The target is a putative quinol monooxygenase from Marinomonas.

Target sequence: MFAAKEVFKERDIEIGSGSDGTASAGLPSQFDKGYFITAELRITDPNRVEETKARFKELCAITREEAGCTLFELHEFEEEPTKLMLWERFDSEEAFHFHHNAPYTIALKDKGLTEIVSIHQSDMV

Starting nanobody sequence: DVQLVESGGGLVQAGGSLRLSCAASGFTFSKYQMYWGRQAPGKGREWVSGINPNGSLTAYASSVKGRFTISRDNAKNTLYLQMNNLKPEDTALYYCVKFEYDNSDDLYFDSGTQYWGQGTQVTVSS

Structure prediction before any mutation:
Amino acid sequence: MFAAKEVFKERDIEIGSGSDGTASAGLPSQFDKGYFITAELRITDPNRVEETKARFKELCAITREEAGCTLFELHEFEEEPTKLMLWERFDSEEAFHFHHNAPYTIALKDKGLTEIVSIHQSDMV
Amino acid sequence: DVQLVESGGGLVQAGGSLRLSCAASGFTFSKYQMYWGRQAPGKGREWVSGINPNGSLTAYASSVKGRFTISRDNAKNTLYLQMNNLKPEDTALYYCVKFEYDNSDDLYFDSGTQYWGQGTQVTVSS
């Protein structure tokens, strides 16, 4: 288990802290700051890169259907095939916890296909 | 003891509707995220829809979005799934699921405990 509590501690946030916006259901068209997460992941088995990406793409698709999720994207790096980045925006911390505690999120994490290299909560300026 | 009792399943023609209910007891229903899951013959279990404690946040599998509506009545300790425009591929045993996690504001969990009911069968004929 990586240090999930560190994401909730403002001193561990490398990009901005706190939130002064209001939540907007599914759309970033209202001016609100949102609840942003960036996570760098490492694929633990280089022979399972394509499987790992496919399963995380499935998670992205499910997560984007959550009412409180406005961004959930998996990015890869050409020169680092085992490196992934997740870019996430939720309307609120409660919406993030809805996703984070969802059985499909937990089930994917339990497969052990990645480890978290870093994870940061931030605010849009 | 946690008890989840699903009802409302049955045989329905494609294009039809059903409303599933789940009666919950043995815990403070209004404090927990609740889900519907299903298992088609010969397939693994899959998540269908979820709802947060106060009902303000919902999620749907892409295969059911726009056709299914999850809701809850915390005064009656009941979870619902309204299923419209049913298709043969919706044929499955449908489960009410209580998800419980052990946390104290942690961002990520190792695991959570899932309580599943016995299920209610939905069969959609073409």

All structures and binding outcomes here are computer predictions, not measurements.

## Mutant 1

Q: Should I expect the binder swap p.Asp110Glu to leave predicted binding intact, or change it?

A: Leave it about intact. In CDR3, binder Asp110 only grazes target Ile106 and Lys109, and glutamate grazes just Ile106. Lengthening a marginal side chain while keeping its charge seems to matter little. The starting design remains the template, the best design so far.

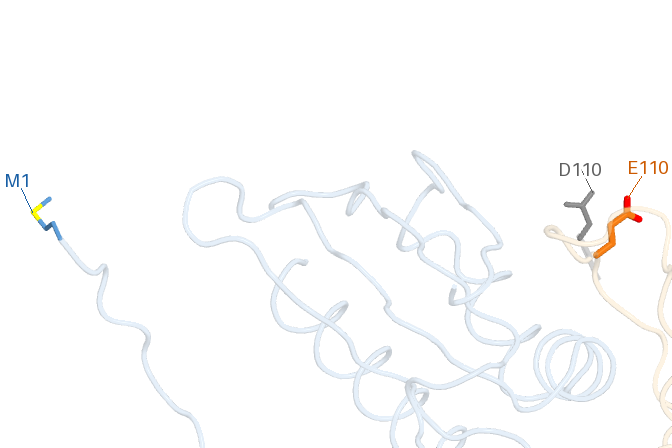
The p.Asp110Glu swap with target Met1, showing the old side chain in gray, the new in orange and the target in blue. The close-ups each come from a single predicted structure, whose polar contacts are dashed; only those that persist from model to model count as bonds in the text.

## Mutant 2

Q: Is predicted binding preserved in the p.Leu57Lys mutant?

A: No, it's reduced. Binder Leu57, in CDR2, rests against the target's helical Glu94 and Ala95, whereas the lysine mutant cannot be placed reliably. A positive charge might seem attractive beside Glu94, but this spot appears to prefer leucine's nonpolar packing.

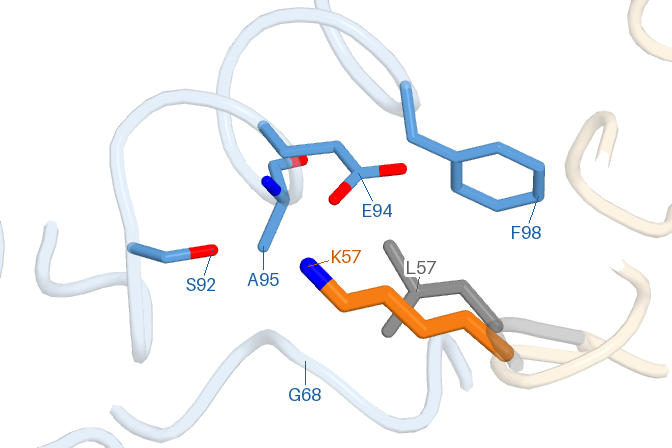
The p.Leu57Lys swap overlaid on the template's pose, with target Glu94, Ala95 and Phe98.

## Mutant 3

Q: In what direction, if any, would p.Leu57Ser + p.Tyr108Leu move predicted binding?

A: Downward. Serine is probably too small to replace Leu57 against target Glu94 and Ala95. Binder Tyr108, in CDR3, lies against target His100, Ile116 and Ile119, with a backbone hydrogen bond to His100. The mutant has no dependable pose, and this pair alone cannot tell us which swap is responsible.

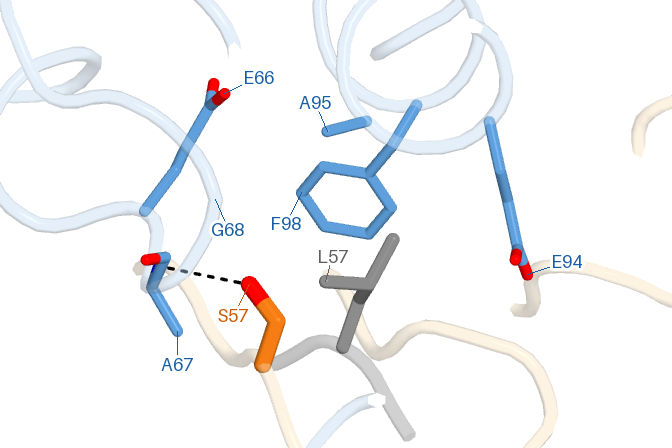
The p.Leu57Ser swap, with target Ala67, Glu94, Ala95 and Phe98.

## Mutant 4

Q: Is modelled binding gained or reduced with p.Leu57Arg + p.Asp106Trp?

A: Reduced. Arginine puts a long, charged chain where Leu57 meets target Glu94 and Ala95. Tryptophan adds bulk in CDR3, where Asp106 only brushes target His97. Either could disturb the fit, and the mutant's placement is too uncertain to show new contacts.

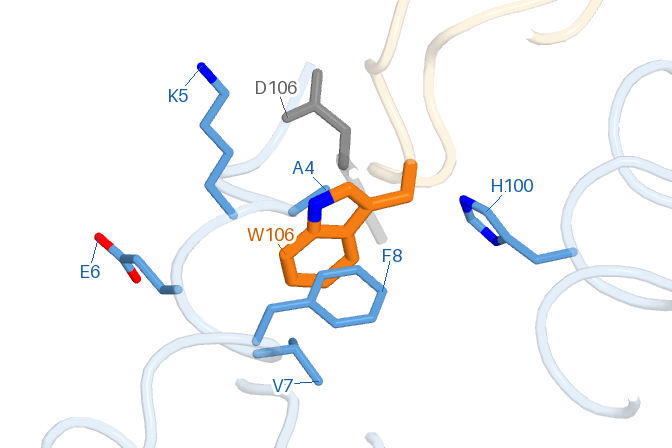
The p.Asp106Trp swap overlaid on the template's pose, with target Ala4 through Phe8 and His100.

## Mutant 5

Q: Could you tell me whether p.Leu57Pro + p.Leu107Gly is expected to make a weaker binder?

A: Yes, it is predicted to be weaker. Binder Leu57 covers target Glu94 and Ala95, while Leu107 in CDR3 touches target Phe96. Proline constrains the backbone, and glycine loosens it while removing a side chain. No reliable pose emerges, so lost packing and altered loop shape are both possible causes.

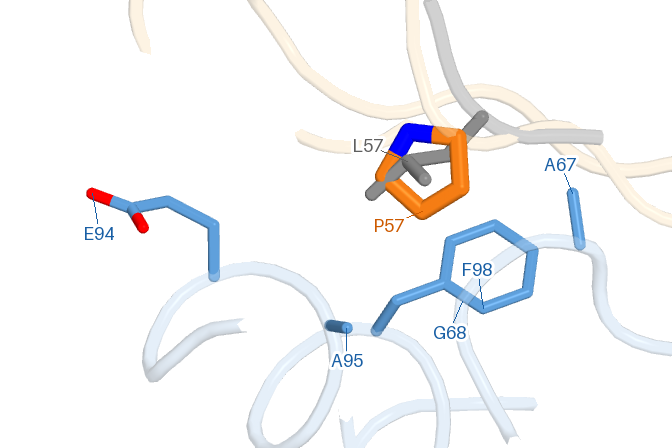
The p.Leu57Pro swap, with target Ala67, Glu94, Ala95 and Phe98.

## Mutant 6

Q: Does p.Ser104Trp + p.Ser111Trp retain less predicted affinity than the template?

A: Yes, it is computed to retain less. In CDR3, Ser104 has no consistent partner, and Ser111 skims target Ile106 and Asp110. Little contact need not mean spare room: two large rings may crowd the interface or reshape the loop, though there is no trustworthy pose to confirm it.

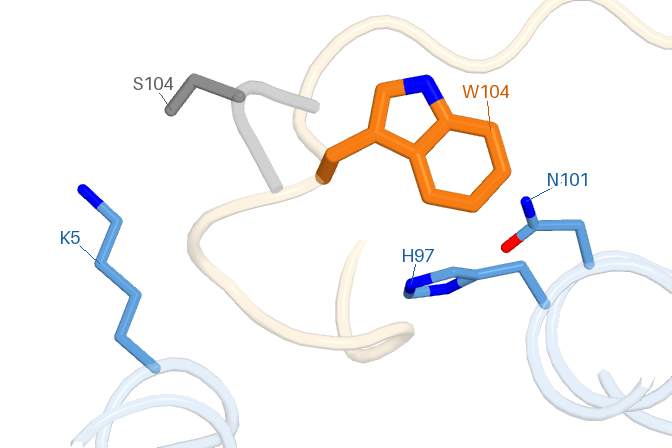
The p.Ser104Trp swap overlaid on the template's pose, with target Lys5, His97 and Asn101.

## Mutant 7

Q: Should I expect p.Tyr35Gln + p.Asp106His to leave modelled binding intact, or change it?

A: Change it, for the worse. Binder Tyr35, in CDR1, sits against target Ala102 and Pro103, while binder Asp106 hardly reaches target His97. Aromatic rings pack well on proline, so losing tyrosine is a plausible cause. However, the swaps are not separated and the mutant's pose is uncertain.

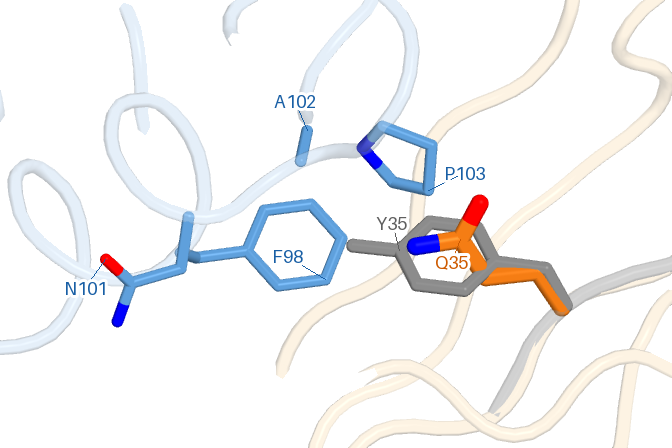
The p.Tyr35Gln swap overlaid on the template's pose, with target Phe98, Asn101, Ala102 and Pro103.

## Mutant 8

Q: Is predicted binding preserved with p.Gln33Tyr + p.Leu107Gln?

A: No, it's reduced. Binder Gln33, in CDR1, leans on target Phe98, and binder Leu107 on target Phe96. Tyrosine may crowd the first ring, or polar glutamine may suit the second poorly. Without a credible bound structure, both explanations stay open.

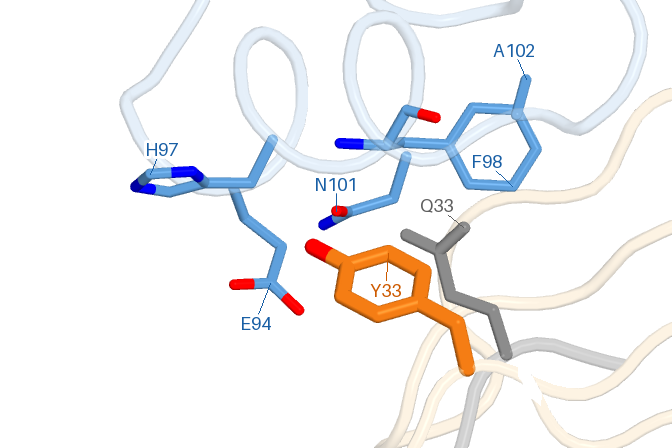
The p.Gln33Tyr swap, with target Glu94, His97, Phe98 and Asn101.

## Mutant 9

Q: In what direction, if any, would p.Tyr108Leu alone move predicted binding?

A: It stays about level, so the template is unchanged. Leucine gives up tyrosine's contacts with target His100, Ile116 and Ile119, while binder Tyr35 gains a hydrogen bond to the backbone of target Asn101. Tyr108 thus looks dispensable, making p.Leu57Ser the likelier problem in mutant 3.

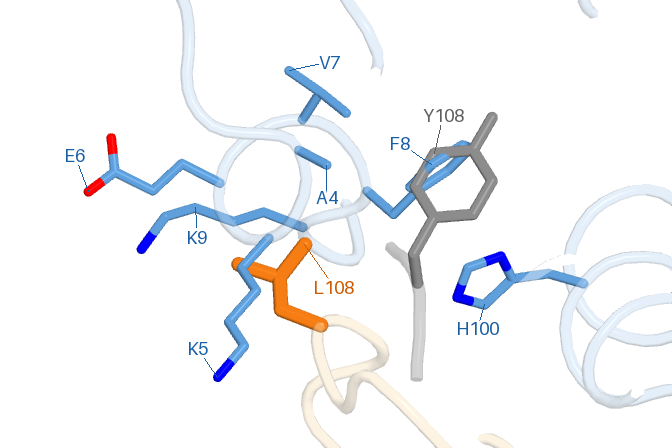
The p.Tyr108Leu swap, with target Ala4 through Lys9 and His100.

## Mutant 10

Q: Is predicted binding gained or reduced with p.Phe99Met + p.Phe109Trp?

A: Gained, and both CDR3 swaps enter the template. Binder Phe99 contacts target Asn101, Pro103 and Ile106, of which methionine keeps only Pro103. Binder Phe109 rests on target His100 and has backbone hydrogen bonds to His100 and Lys109. Tryptophan hydrogen bonds to His100 and spreads across target His100, Ile106 and Lys109. Its broader ring may cover this helical surface better, with flexible methionine making room, but neither swap can be credited alone.

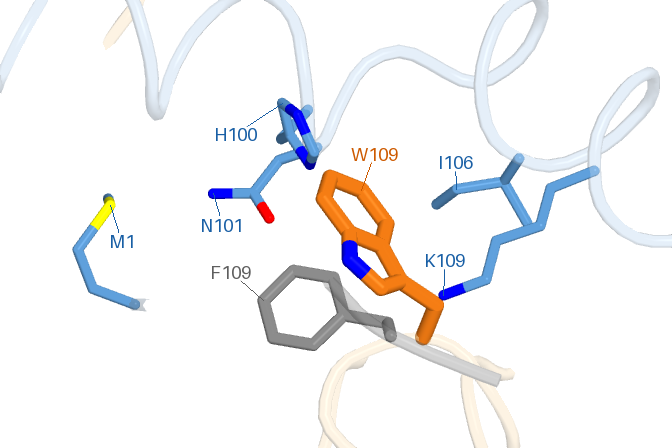
The p.Phe109Trp swap, with target His100, Asn101, Ile106 and Lys109.

## Mutant 11

Q: Could you tell me whether p.Tyr108Ser weakens predicted binding?

A: It is predicted to be about equivalent, and the swap is not kept. In this template, binder Tyr108 only brushes target His100, and serine finds no lasting partner. Again, the ring appears to contribute little.

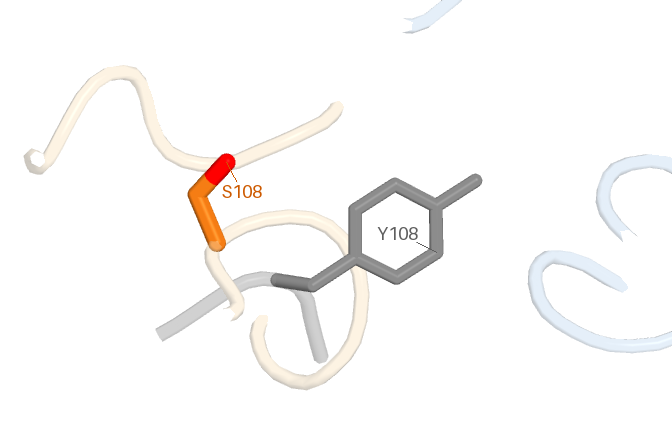
The p.Tyr108Ser swap, with the template overlaid on the mutant's pose and no target residue close enough to draw.

## Mutant 12

Q: Does the p.Ala59Tyr mutant retain less predicted affinity than the template?

A: No, it is predicted to hold far more, and it becomes the template. In CDR2, the small Ala59 touches target Glu66 and Phe98. Tyrosine keeps both and also reaches target Ile62, Glu65 and Tyr104. Its ring probably fills unused space between these helical stretches, outweighing the loss of binder Trp109's packing against target Lys109.

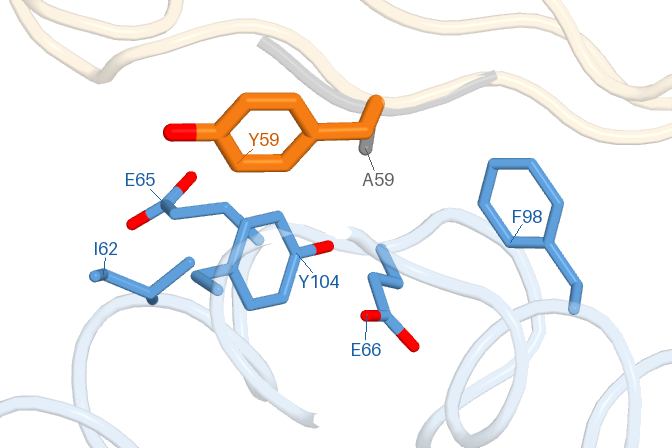
The p.Ala59Tyr swap, with target Ile62, Glu65, Glu66, Phe98 and Tyr104.

## Mutant 13

Q: Should I expect p.Asn52Leu to leave computed binding intact, or change it?

A: Change it, much for the worse. Binder Asn52, in CDR2, hydrogen bonds to target Glu94 and lies against Phe98. Leucine touches both, but its side chain cannot make that bond. The binder shifts, and its Leu57 loses contact with the same two residues. The target's carboxylate seems to need a polar partner here, which similar size alone cannot replace.

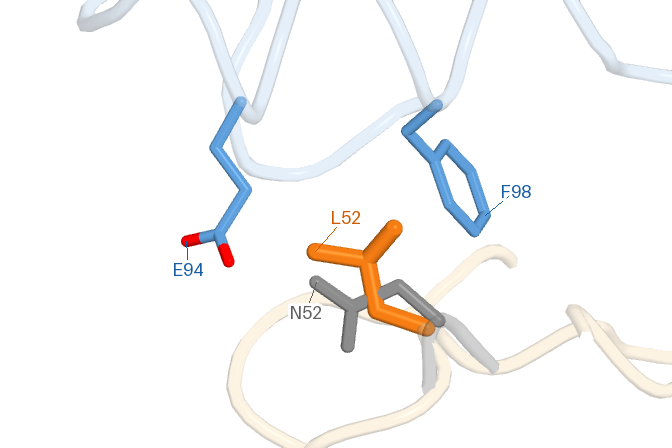
The p.Asn52Leu swap with target Glu94 and Phe98, the template overlaid on the mutant's pose.

## Mutant 14

Q: Is predicted binding preserved in the p.Asn54Ser mutant?

A: Yes, essentially preserved, and the template stays. At this CDR2 position, both asparagine and serine hydrogen bond to target Glu94. A hydroxyl can apparently stand in for the amide as a donor.

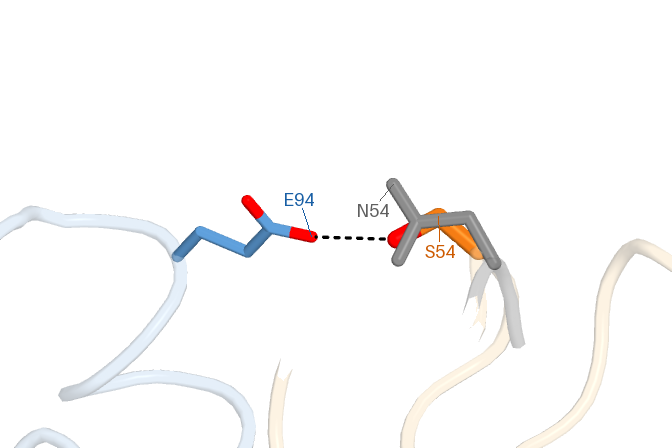
The p.Asn54Ser swap, with target Glu94.

## Mutant 15

Q: In what direction, if any, would p.Asp110Glu move predicted binding in the current template?

A: It stays essentially put, and the swap is not kept. Binder Asp110 grazes target Lys109, while glutamate grazes the target's own Asp110. As in mutant 1, neither acid finds a firm partner, which may explain why they are interchangeable.

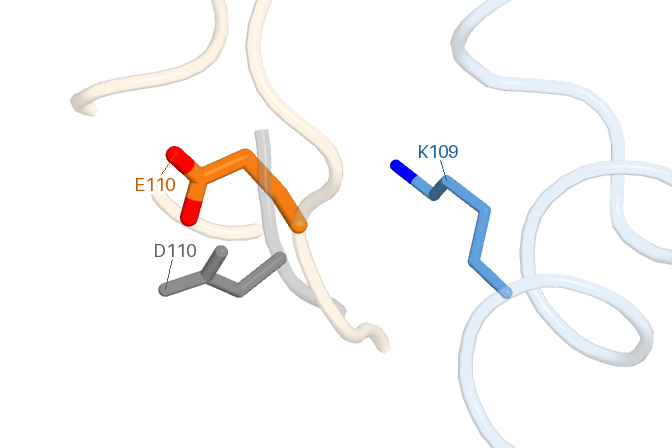
The p.Asp110Glu swap, with target Lys109.

## Mutant 16

Q: Is modelled binding gained or reduced with p.Asp110Arg?

A: Gained, and arginine joins the template. It replaces aspartate's glancing contact with target Lys109 with a hydrogen bond to target Asn101. Binder Met99 also gains packing against target Ile106, and binder Leu107 against target His97 and His100. Arginine's reach and donor groups may help seat CDR3 in a way neither acid can.

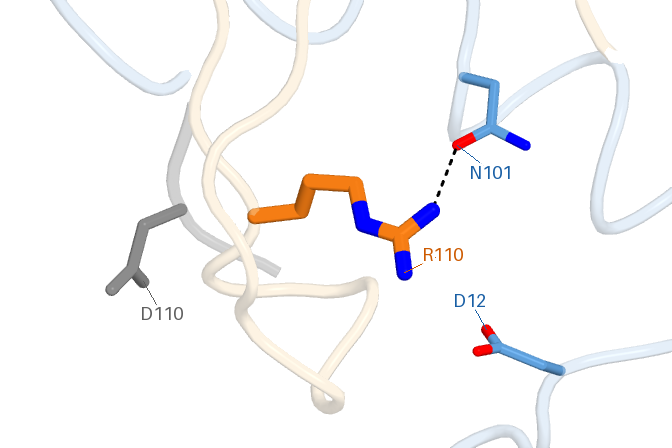
The p.Asp110Arg swap with target Asp12 and Asn101, the template overlaid on the mutant's pose.

## Mutant 17

Q: Could you tell me whether p.Tyr59Ala is expected to make a weaker binder?

A: Yes, it is predicted to be weaker, so Tyr59 stays. Alanine keeps target Glu66 and Phe98 but loses Ile62, Glu65 and Tyr104. New hydrogen bonds from binder Tyr108 to target Glu88 and His100 apparently do not make up the difference, supporting the value of a space-filling ring at position 59.

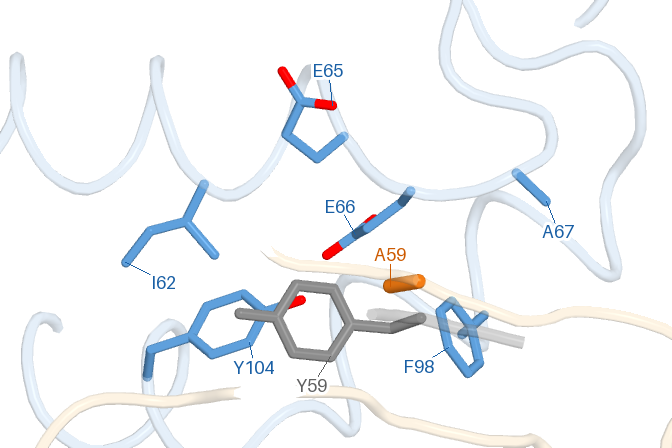
The p.Tyr59Ala swap, with target Ile62, Glu65, Glu66, Phe98 and Tyr104.

## Mutant 18

Q: Does p.Gly112Ser retain less predicted affinity than the template?

A: Yes, it is computed to retain less. In CDR3, Gly112 skims target Ile106 and Asp110, and serine skims only Ile106. Nearby, binder Met99 loses target Ile106, binder Gln114 loses target Pro103, and binder Ser111 loses its hydrogen bond to target Asp110. Glycine's small size or backbone freedom probably lets these neighbors settle into place.

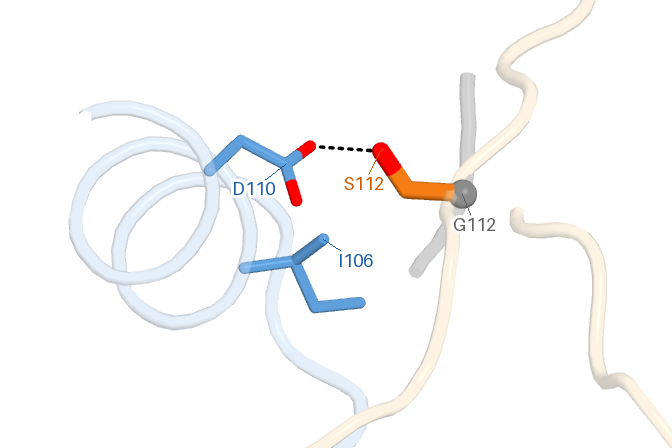
The p.Gly112Ser swap, with target Ile106 and Asp110.

## What this target wants

The best design is mutant 16, carrying p.Ala59Tyr + p.Phe99Met + p.Phe109Trp + p.Asp110Arg. It is predicted to bind far better than the starting nanobody, and its interface is modelled with confidence.

Final sequence: DVQLVESGGGLVQAGGSLRLSCAASGFTFSKYQMYWGRQAPGKGREWVSGINPNGSLTYYASSVKGRFTISRDNAKNTLYLQMNNLKPEDTALYYCVKMEYDNSDDLYWRSGTQYWGQGTQVTVSS

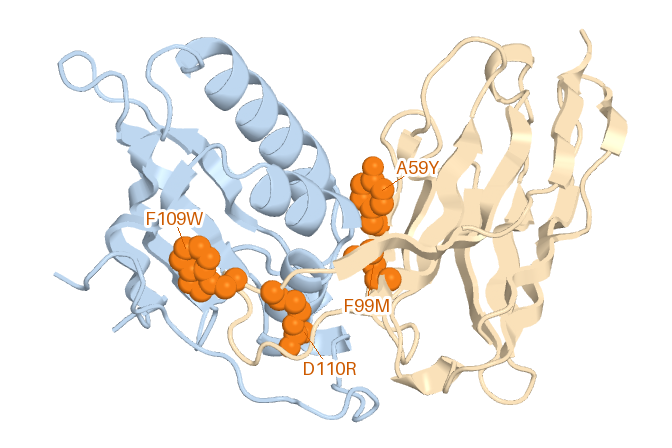
The whole final complex, with the target in pale blue, the binder in pale orange and side chains that differ from the start as orange spheres.

The predictions favor a binder that covers the target's largely helical surface from Glu94 to Asp110, together with the patch from Ile62 to Ala67. In CDR2, they favor a large aromatic at 59 to bridge these regions, leucine at 57 for packing, and asparagine at 52. Asn52's hydrogen bond to target Glu94 is absent from the final model, so its shape may matter as well as its polarity. Binder Thr58 pairs its backbone with that of target Ala67, framework Lys65 forms a salt bridge with target Glu65, and framework Trp47 covers target Pro103 and Tyr104, though none of these is tested by a swap.

In CDR3, the predictions favor Met99 and Trp109 as a pair, a long hydrogen bond donor at 110, and glycine at 112. This loop's exact contacts vary between models, with Trp109 ending up against target Val7 and Ile116. Binder position 108 tolerates smaller side chains, and 54 accepts serine.

The swaps to avoid are lysine at 57, leucine at 52, alanine at 59 and serine at 112. More tentatively, because the evidence comes from paired swaps, the predictions favor keeping binder Gln33, Tyr35 and Leu107 and avoiding tryptophans at both 104 and 111.